# Changes to a minibinder against a gammaproteobacterial outer membrane protein

Target sequence: MAKTQSVADLSWSVGIRRNEEINQSALVAGFSMPLFSGKRAQGRIESALAAKNEVIFREESTLLSLHTQLYKAYTGREQSIAAVNQLKSEIIPNLRLSLEQTQTAYRRGLYSYLDLLSARRELLQAKQALIDSATAAVRYGIEVEQLTAVPLTAEASL

Starting binder sequence: SDDDDDDDEIEELREELQAALIALWEAIEEYFEIMNSPDREERRRAAEDVLEKYEEYSRLSRELMEALEEDDD

Co-folded model of the target and the binder:
């Protein structure tokens, strides 16, 4: 049965179900009580609603933070793995070939020693980037596993 | 003699760093080989091995750089 929802539902106990409205003292007490009790009851209702809303907001903020952390960790892992694959399959092999060609040209007097050093530096920098990217992928992977495992065990038991 | 000792220390650090790099790379390759395994403990063990090897590599790299800077001075 649908009733018109109104603030009056919070005040229904005063007037509708009590036959004491026939008594004038009950009406005055009811009127006086609604004014003073209404503010106190309204204040308690507002405080309870604020506390409930704070809990709901805190839960939503926590869930958003966890989703953001998981998204960042997952995205970071995928980007790091992509970097590892590109370095291993394309960049480092190309730099090794370039270094070999530069070494040959240097031995034939076609390239300077500075050209040789530059080619070696580029290869070393790419190898360092590979290590850093692989380690980052591992760190992000640990973070993803922590975010997906720990809350389910401690928190979501039903 | 002091110069000879410093050169020996630097060479020893270079050898240790190379060994640490090889160990780190082997750990990285193992992790990438099993990173999609359904065995969570296997993934965790491999990941921890990588991080341990990376810390050792980073430590030795820092020690070598410090030794080279002192030798230059």
């Amino acid at each position: 049965m649908a009733k018109t929802q109104s603030v009056a539902d919070l005040s229904w106990s005063v007037g509708i179900r009590r036959n004491e409205e026939i008594n004038q003292s009950a009406l005055v007490a009811g009127f006086s009580m609604p004014l003073f009790s209404g503010k106190r009851a309204q204040g308690r209702i507002e405080s309870a609603l604020a506390a409930k809303n704070e809990v709901i907001f805190r839960e939503e903020s926590t869930l958003l933070s966890l989703h953001t952390q998981l998204y960042k960790a997952y995205t970071g892992r995928e980007q790091s793995i992509a970097a590892v694959n590109q370095l291993k399959s394309e960049i480092i092999p190309n730099l090794r070939l370039s270094l070999e060609q530069t070494q040959t040209a240097y031995r034939r007097g076609l390239y300077s020693y500075l050209d040789l050093l530059s080619a070696r530096r580029e290869l070393l920098q790419a190898k360092q980037a590979l290590i850093d990217s692989a380690t980052a992928a591992v760190r992000y992977g640990i973070e993803v596993e922590q975010l997906t495992a720990v809350p389910l065990t401690a928190e979501a038991s039903l | 003699s002091d110069d000879d000792d410093d050169d020996d220390e630097i060479e020893e650090l270079r050898e240790e760093l190379q060994a640490a790099l090889i160990a780190l790379w082997e750990a990285i390759e193992e992790y990438f080989e099993i990173m999609n395994s359904p065995d969570r403990e296997e993934r965790r063990r491999a990941a921890e091995d990588v991080l341990e090897k990376y810390e050792e590599y980073s430590r030795l790299s820092r020690e070598l750089m410090e030794a080279l800077e002192e030798d230059d001075d």

The target was an outer membrane protein from Gammaproteobacteria, possibly just one domain of it. The 73-residue binder laid two helices across a largely hydrophobic stripe formed by target I131, A134, V138 and I142. Binder helix 1 also reached target I81, V84 and K88, while helix 2 met the polar target residues Q128, T135 and E145.

All structures and binding outcomes here were computed, and none was measured. Each variant was made from the best design so far, called the parent, and compared with it. Target residues are labelled as such, and all others belong to the binder.

## F32I

F32, in helix 1, rested against target I81, V84, A134 and A137. Predicted binding for F32I vs. the parent was weaker. The variant could not be placed on the target with confidence, so its contacts were unknown. The smaller, branched isoleucine probably could not fill the space the ring had occupied. F32 was kept.

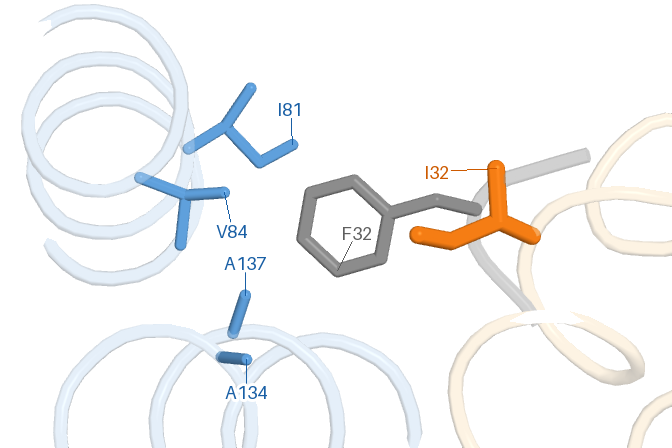
F32I with target I81, V84, A134 and A137, showing the old side chain in gray, the new one in orange and target residues in blue. Dashes in these pictures mark polar contacts in a single prediction; the discussion ignores those that don't recur across predictions.

## R44M

R44, in helix 2, had no consistent contact with the target. With R44M, the binder was predicted to bind more tightly. M44 lay against target I142 and E145, suggesting that a flexible, nonpolar chain suited this end of the hydrophobic stripe better than a charged one. This variant became the parent.

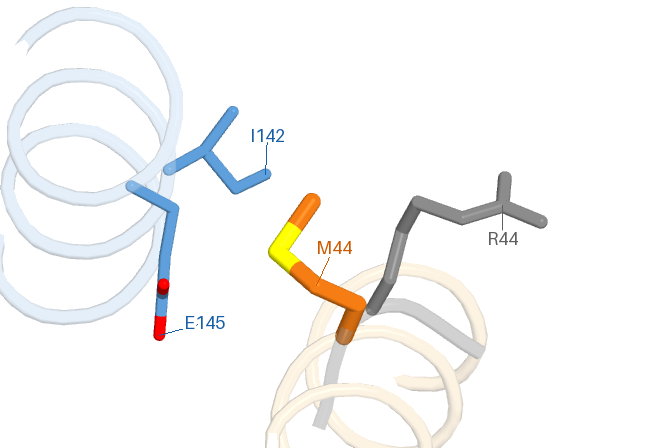
R44M beside target I142 and E145.

## D4P+L24I

Both positions were in helix 1, where D4 made no lasting contact and L24 only grazed target I131. Relative to the parent, D4P+L24I seemed to favor complex formation in the models. I24 settled against target I131, P4 stayed out of the interface, and Y54 gained a hydrogen bond to target D132. A closer fit of isoleucine was a plausible cause, but neither change was tested alone. Both were carried forward.

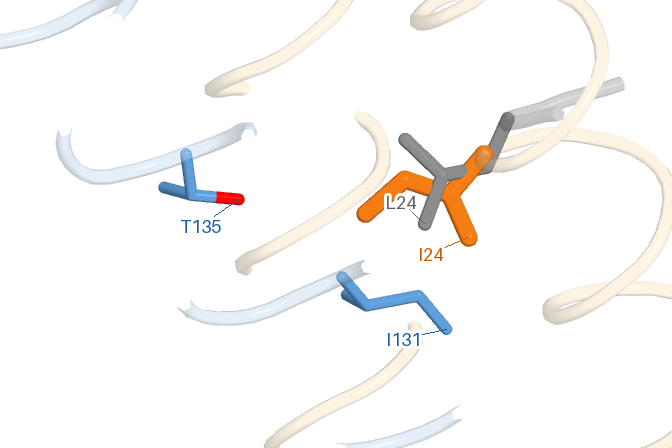
L24I with target I131 and T135.

## Y31K

Y31, in helix 1, leaned on target V138. Modelled binding for Y31K vs. the parent was weaker. K31 still reached target V138, but a slender chain ending in a charge probably covered the valine less well than a broad ring. The change was dropped.

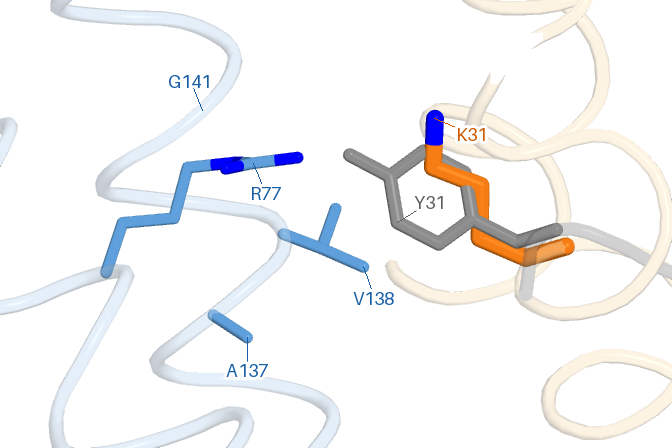
Y31K with target R77, A137, V138 and G141.

## M44I

M44, in helix 2, contacted target I142 and E145. With M44I, the binder was expected to hold the target more loosely. I44 kept neither contact. Together with the original arginine, this suggested that the position needed both reach and a nonpolar tip. M44 stayed.

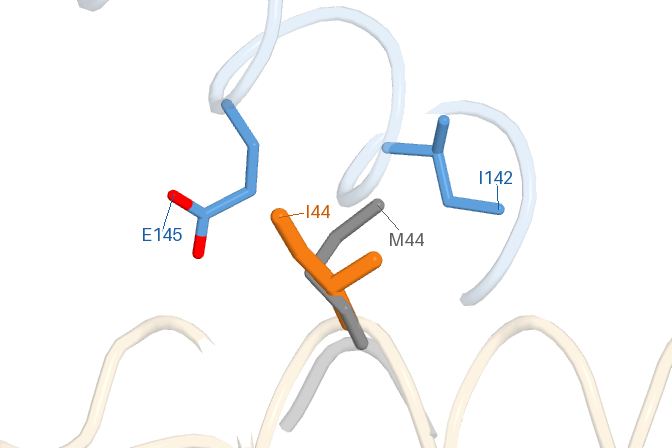
M44I alongside target I142 and E145.

## A47L+Y54T

In helix 2, A47 sat against target I142, while Y54 covered target I131 and T135 and hydrogen-bonded to target D132. Relative to the parent, A47L+Y54T was predicted to strongly disfavor complex formation.

L47 met target V138, G141 and I142, and T54 only brushed target A134 and T135. The binder shifted, bringing Q18, L21 and W25 to target R96, L130 and K88, respectively, and separating I28, Y31 and F32 from target I131, V138 and V84. Adding bulk at one point and removing it at another may have tilted the helices, though the two effects could not be separated. Neither change was kept.

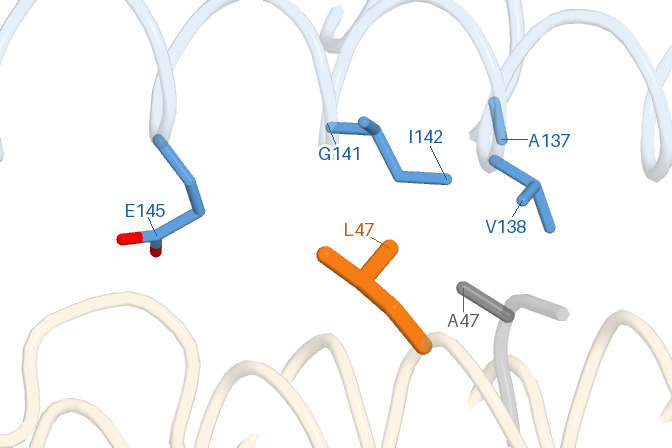
A47L with target A137, V138, G141, I142 and E145.

## L21T+E55D

L21 in helix 1 lightly touched target I131, and E55 in helix 2 just reached target R139. Computed binding for L21T+E55D vs. the parent was about equivalent. T21 kept a faint contact with target I131, while D55 had no stable partner. Both positions appeared peripheral, and the parent was retained.

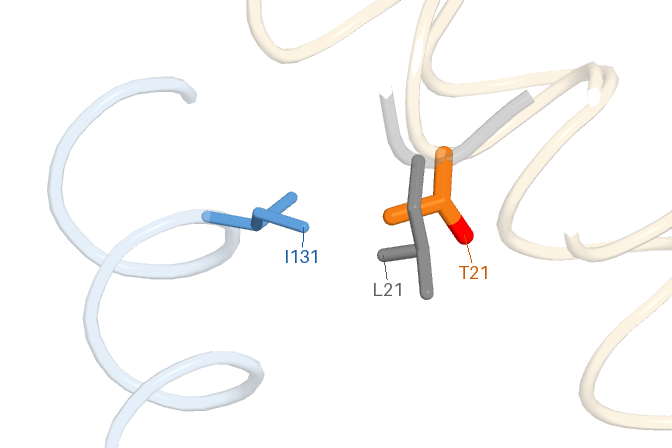
L21T near target I131.

## L51Q

L51, in helix 2, nestled among target V138, R139 and I142. With L51Q, the binder was predicted to bind far more loosely. Q51 lost target V138 and only skimmed the other two. A polar amide was probably a poor match for this greasy surface, where it would shed water with little in return. L51 stayed.

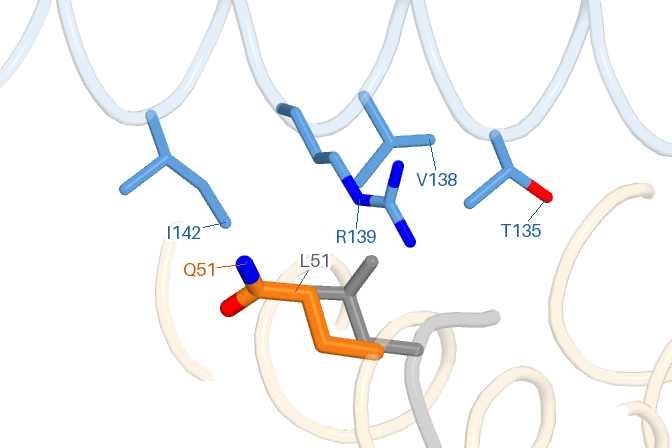
L51Q with target T135, V138, R139 and I142.

## E29D+F32E

In helix 1, E29 formed a salt bridge with target K88, and F32 lay against target I81, V84 and A134. Relative to the parent, E29D+F32E seemed to strongly disfavor the modelled complex. Neither new residue held a contact, and the binder moved. I28 left target I131, M35 left target I81, and Y54 came to rest against target D132. Putting a charge at a hydrophobic patch was the likely problem, although this variant did not isolate it. Both changes were discarded.

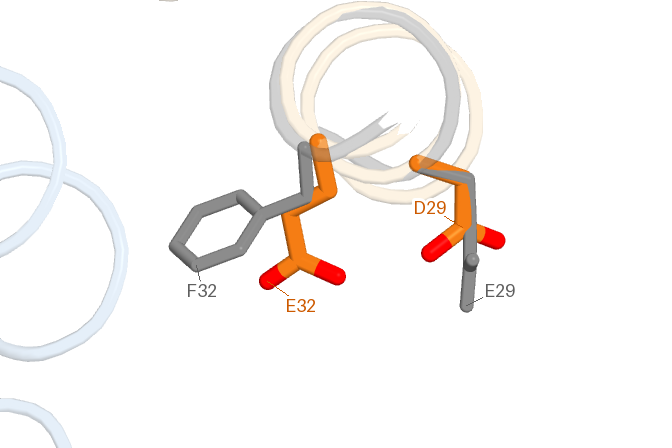
E29D+F32E, with the old binder laid onto the new pose and no target residue close enough to draw.

## Y54K

Y54, in helix 2, spanned target I131 and T135 and hydrogen-bonded to target D132. Predicted binding for Y54K vs. the parent was weaker. K54 still touched target I131 and T135, but the hydrogen bond disappeared and no salt bridge replaced it. Tyrosine's rigid ring probably placed a polar group more precisely than lysine could. Y54 was kept.

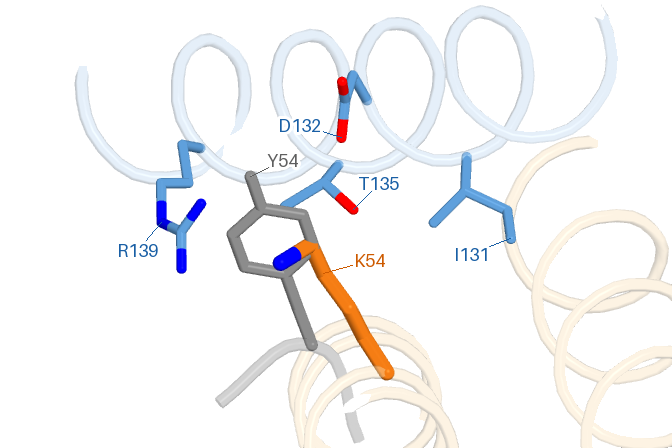
Y54K with target I131, D132, T135 and R139.

## S61K

S61, in helix 2, had no regular partner on the target. With S61K, the binder was computed to bind more tightly. K61 formed a hydrogen bond with target Q128. Lysine's length probably bridged a gap that serine could not, at a polar edge where its charge could stay solvated. This variant became the parent.

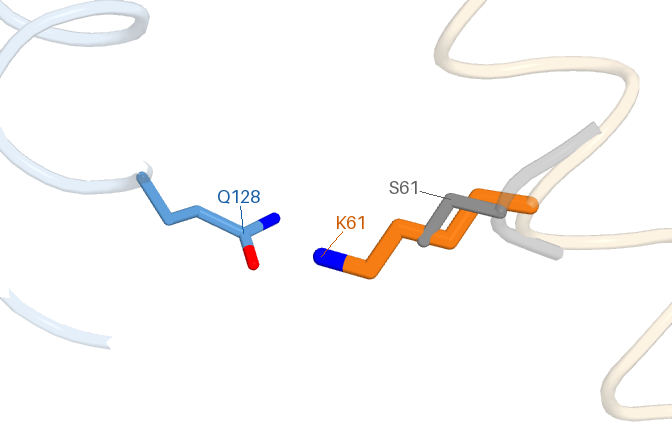
S61K beside target Q128.

## R40M

R40, in helix 2, made a salt bridge with target E145. Relative to the parent, R40M seemed to leave predicted complex formation essentially unaffected. M40 made only glancing contact with target E145. The bridge may have been worth little because it was exposed to water, or because R43 could pair with the same glutamate. R40 stayed.

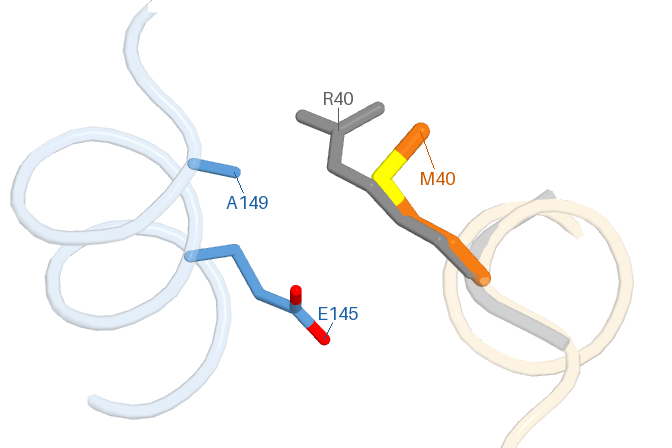
R40M with target E145 and A149.

## M35F

M35, in the loop between the binder's helices, rested on target I81. Modelled binding for M35F vs. the parent was weaker. F35 touched the same residue, so the contacts did not explain the result. The rigid ring may have been harder to accommodate than a flexible chain. The change was dropped.

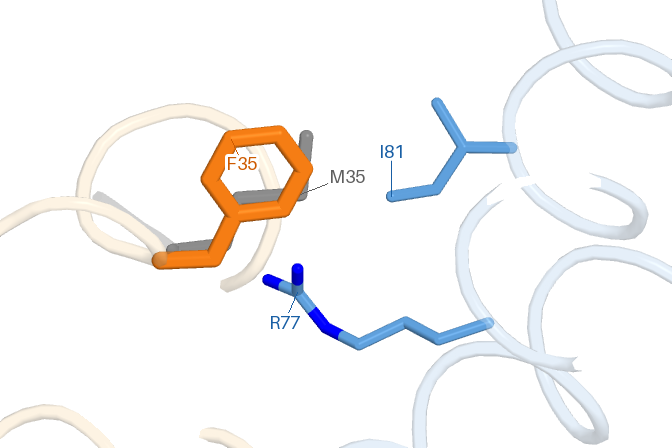
M35F with target R77 and I81.

## L51F+Y54Q

In helix 2, L51 contacted target V138 and R139, while Y54 lay over target I131 and T135 and hydrogen-bonded to target D132. With L51F+Y54Q, the binder was expected to bind much more loosely.

F51 kept leucine's partners and added target I142. Q54 touched and hydrogen-bonded to target T135 but lost target I131 and D132. Across the binder, F32 gained target A137, but I24 and I28 came away from target I131, and W25 from target K127. Poorer coverage of target I131 was a likely cost, and either change could have contributed. Neither was kept.

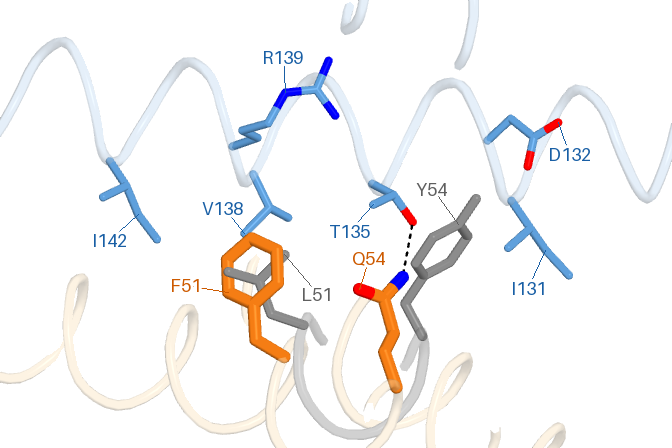
L51F+Y54Q with target I131, D132, T135, V138, R139 and I142.

## F32I in a later parent

F32 now contacted target I81, V84 and A134, in a parent carrying D4P+L24I+R44M+S61K. Relative to this parent, F32I was predicted to strongly disfavor complex formation. I32 merely grazed target V84, and W25 lost its contact with target K127. This supported the idea that the patch needed the size and shape of the ring as well as its hydrophobicity. F32 was again retained.

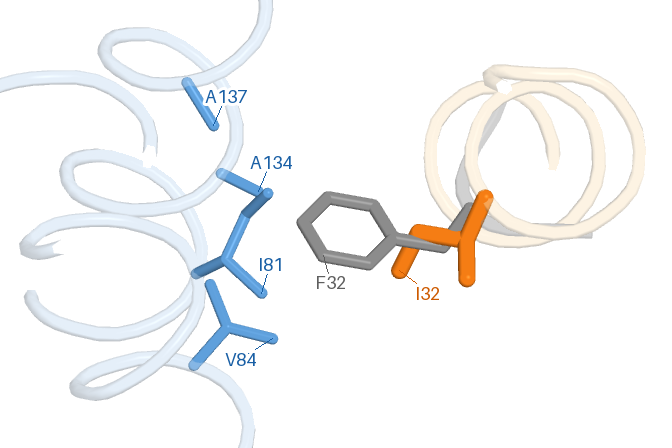
F32I in the later parent, with target I81, V84, A134 and A137.

## L17F+M35K

L17 in helix 1 had no persistent contact, and M35 in the loop sat against target I81. Computed binding for L17F+M35K vs. the parent was stronger. F17 just reached target Q128, while K35 gave up the contact with target I81 and lay near target R77, another positive charge. These contacts did not explain the gain, and neither change could be credited alone. Both were carried forward.

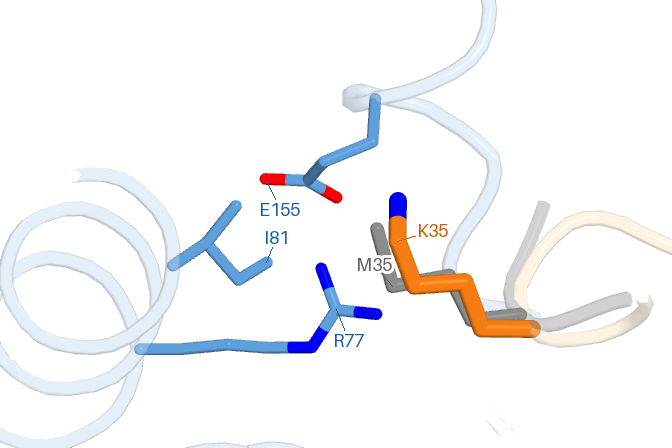
M35K with target R77, I81 and E155.

## A19E

A19, in helix 1, did not engage the target. With A19E, the binder was predicted to bind much like the parent. E19 also found no partner, presumably because it pointed into solvent, where a charge is easily tolerated. The parent was retained.

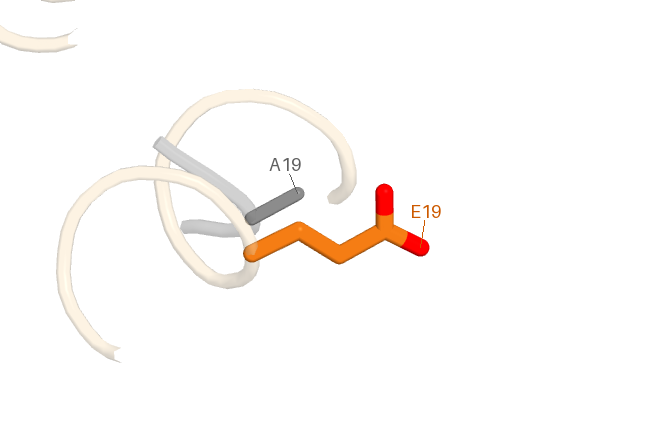
A19E, with no target residue near enough to draw.

## E29D

In this parent, E29 in helix 1 had no sustained target contact. Relative to the parent, E29D seemed to leave modelled complex formation about unchanged. D29 formed a salt bridge with target K88, but the attraction may only have offset the cost of partly desolvating both charges. The result also pointed to F32E as the main liability in E29D+F32E, although the parents differed. The change was not adopted.

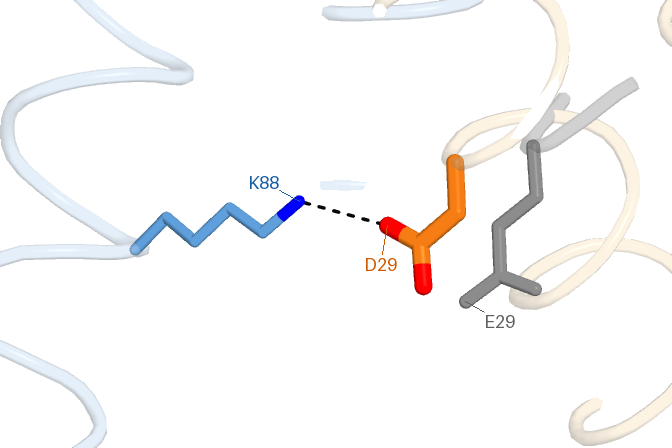
E29D beside target K88.

## The final design: D4P+L17F+L24I+M35K+R44M+S61K

The best design overall was the variant that introduced L17F+M35K. It had a confidently modelled interface and was predicted to bind far more strongly than the starting binder.

Final binder sequence: SDDPDDDDEIEELREEFQAALIAIWEAIEEYFEIKNSPDREERMRAAEDVLEKYEEYSRLKRELMEALEEDDD

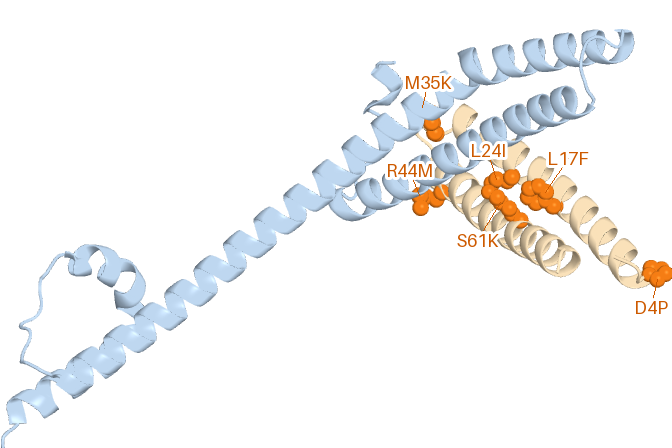
The final complex, with the target in pale blue, the binder in pale orange and side chains that differ from the start as orange spheres.

## What this target wants from a binder

The predictions favored close, nonpolar coverage of the target's hydrophobic stripe. In the final design, I24, W25, I28, Y54 and Y57 surrounded target I131. Y31, V50 and L51 covered target V138, and M44 and A47 met target I142. Of these, W25, I28, V50 and Y57 were never varied.

Single changes gave the clearest preferences. The models favored phenylalanine at 32 to span target I81, V84 and A134, leucine over a polar amide at 51, and tyrosine over lysine at 31. At 54 they favored a tyrosine that both covered the stripe and hydrogen-bonded to target D132. Reach appeared to help at either end of the site, through a nonpolar methionine at 44 and a lysine at 61 that extended to target Q128. P4, F17, I24 and K35 were supported only as members of pairs.

The predictions argued against replacing the central aromatic and leucine side chains with smaller, polar or charged ones, and against isoleucine at 44 or phenylalanine at 35. Extra bulk at 47 or 51 was suspect, but was tried only alongside the loss of Y54. Peripheral salt bridges seemed to count for little, since neither removing one at 40 nor adding one at 29 appreciably altered predicted binding.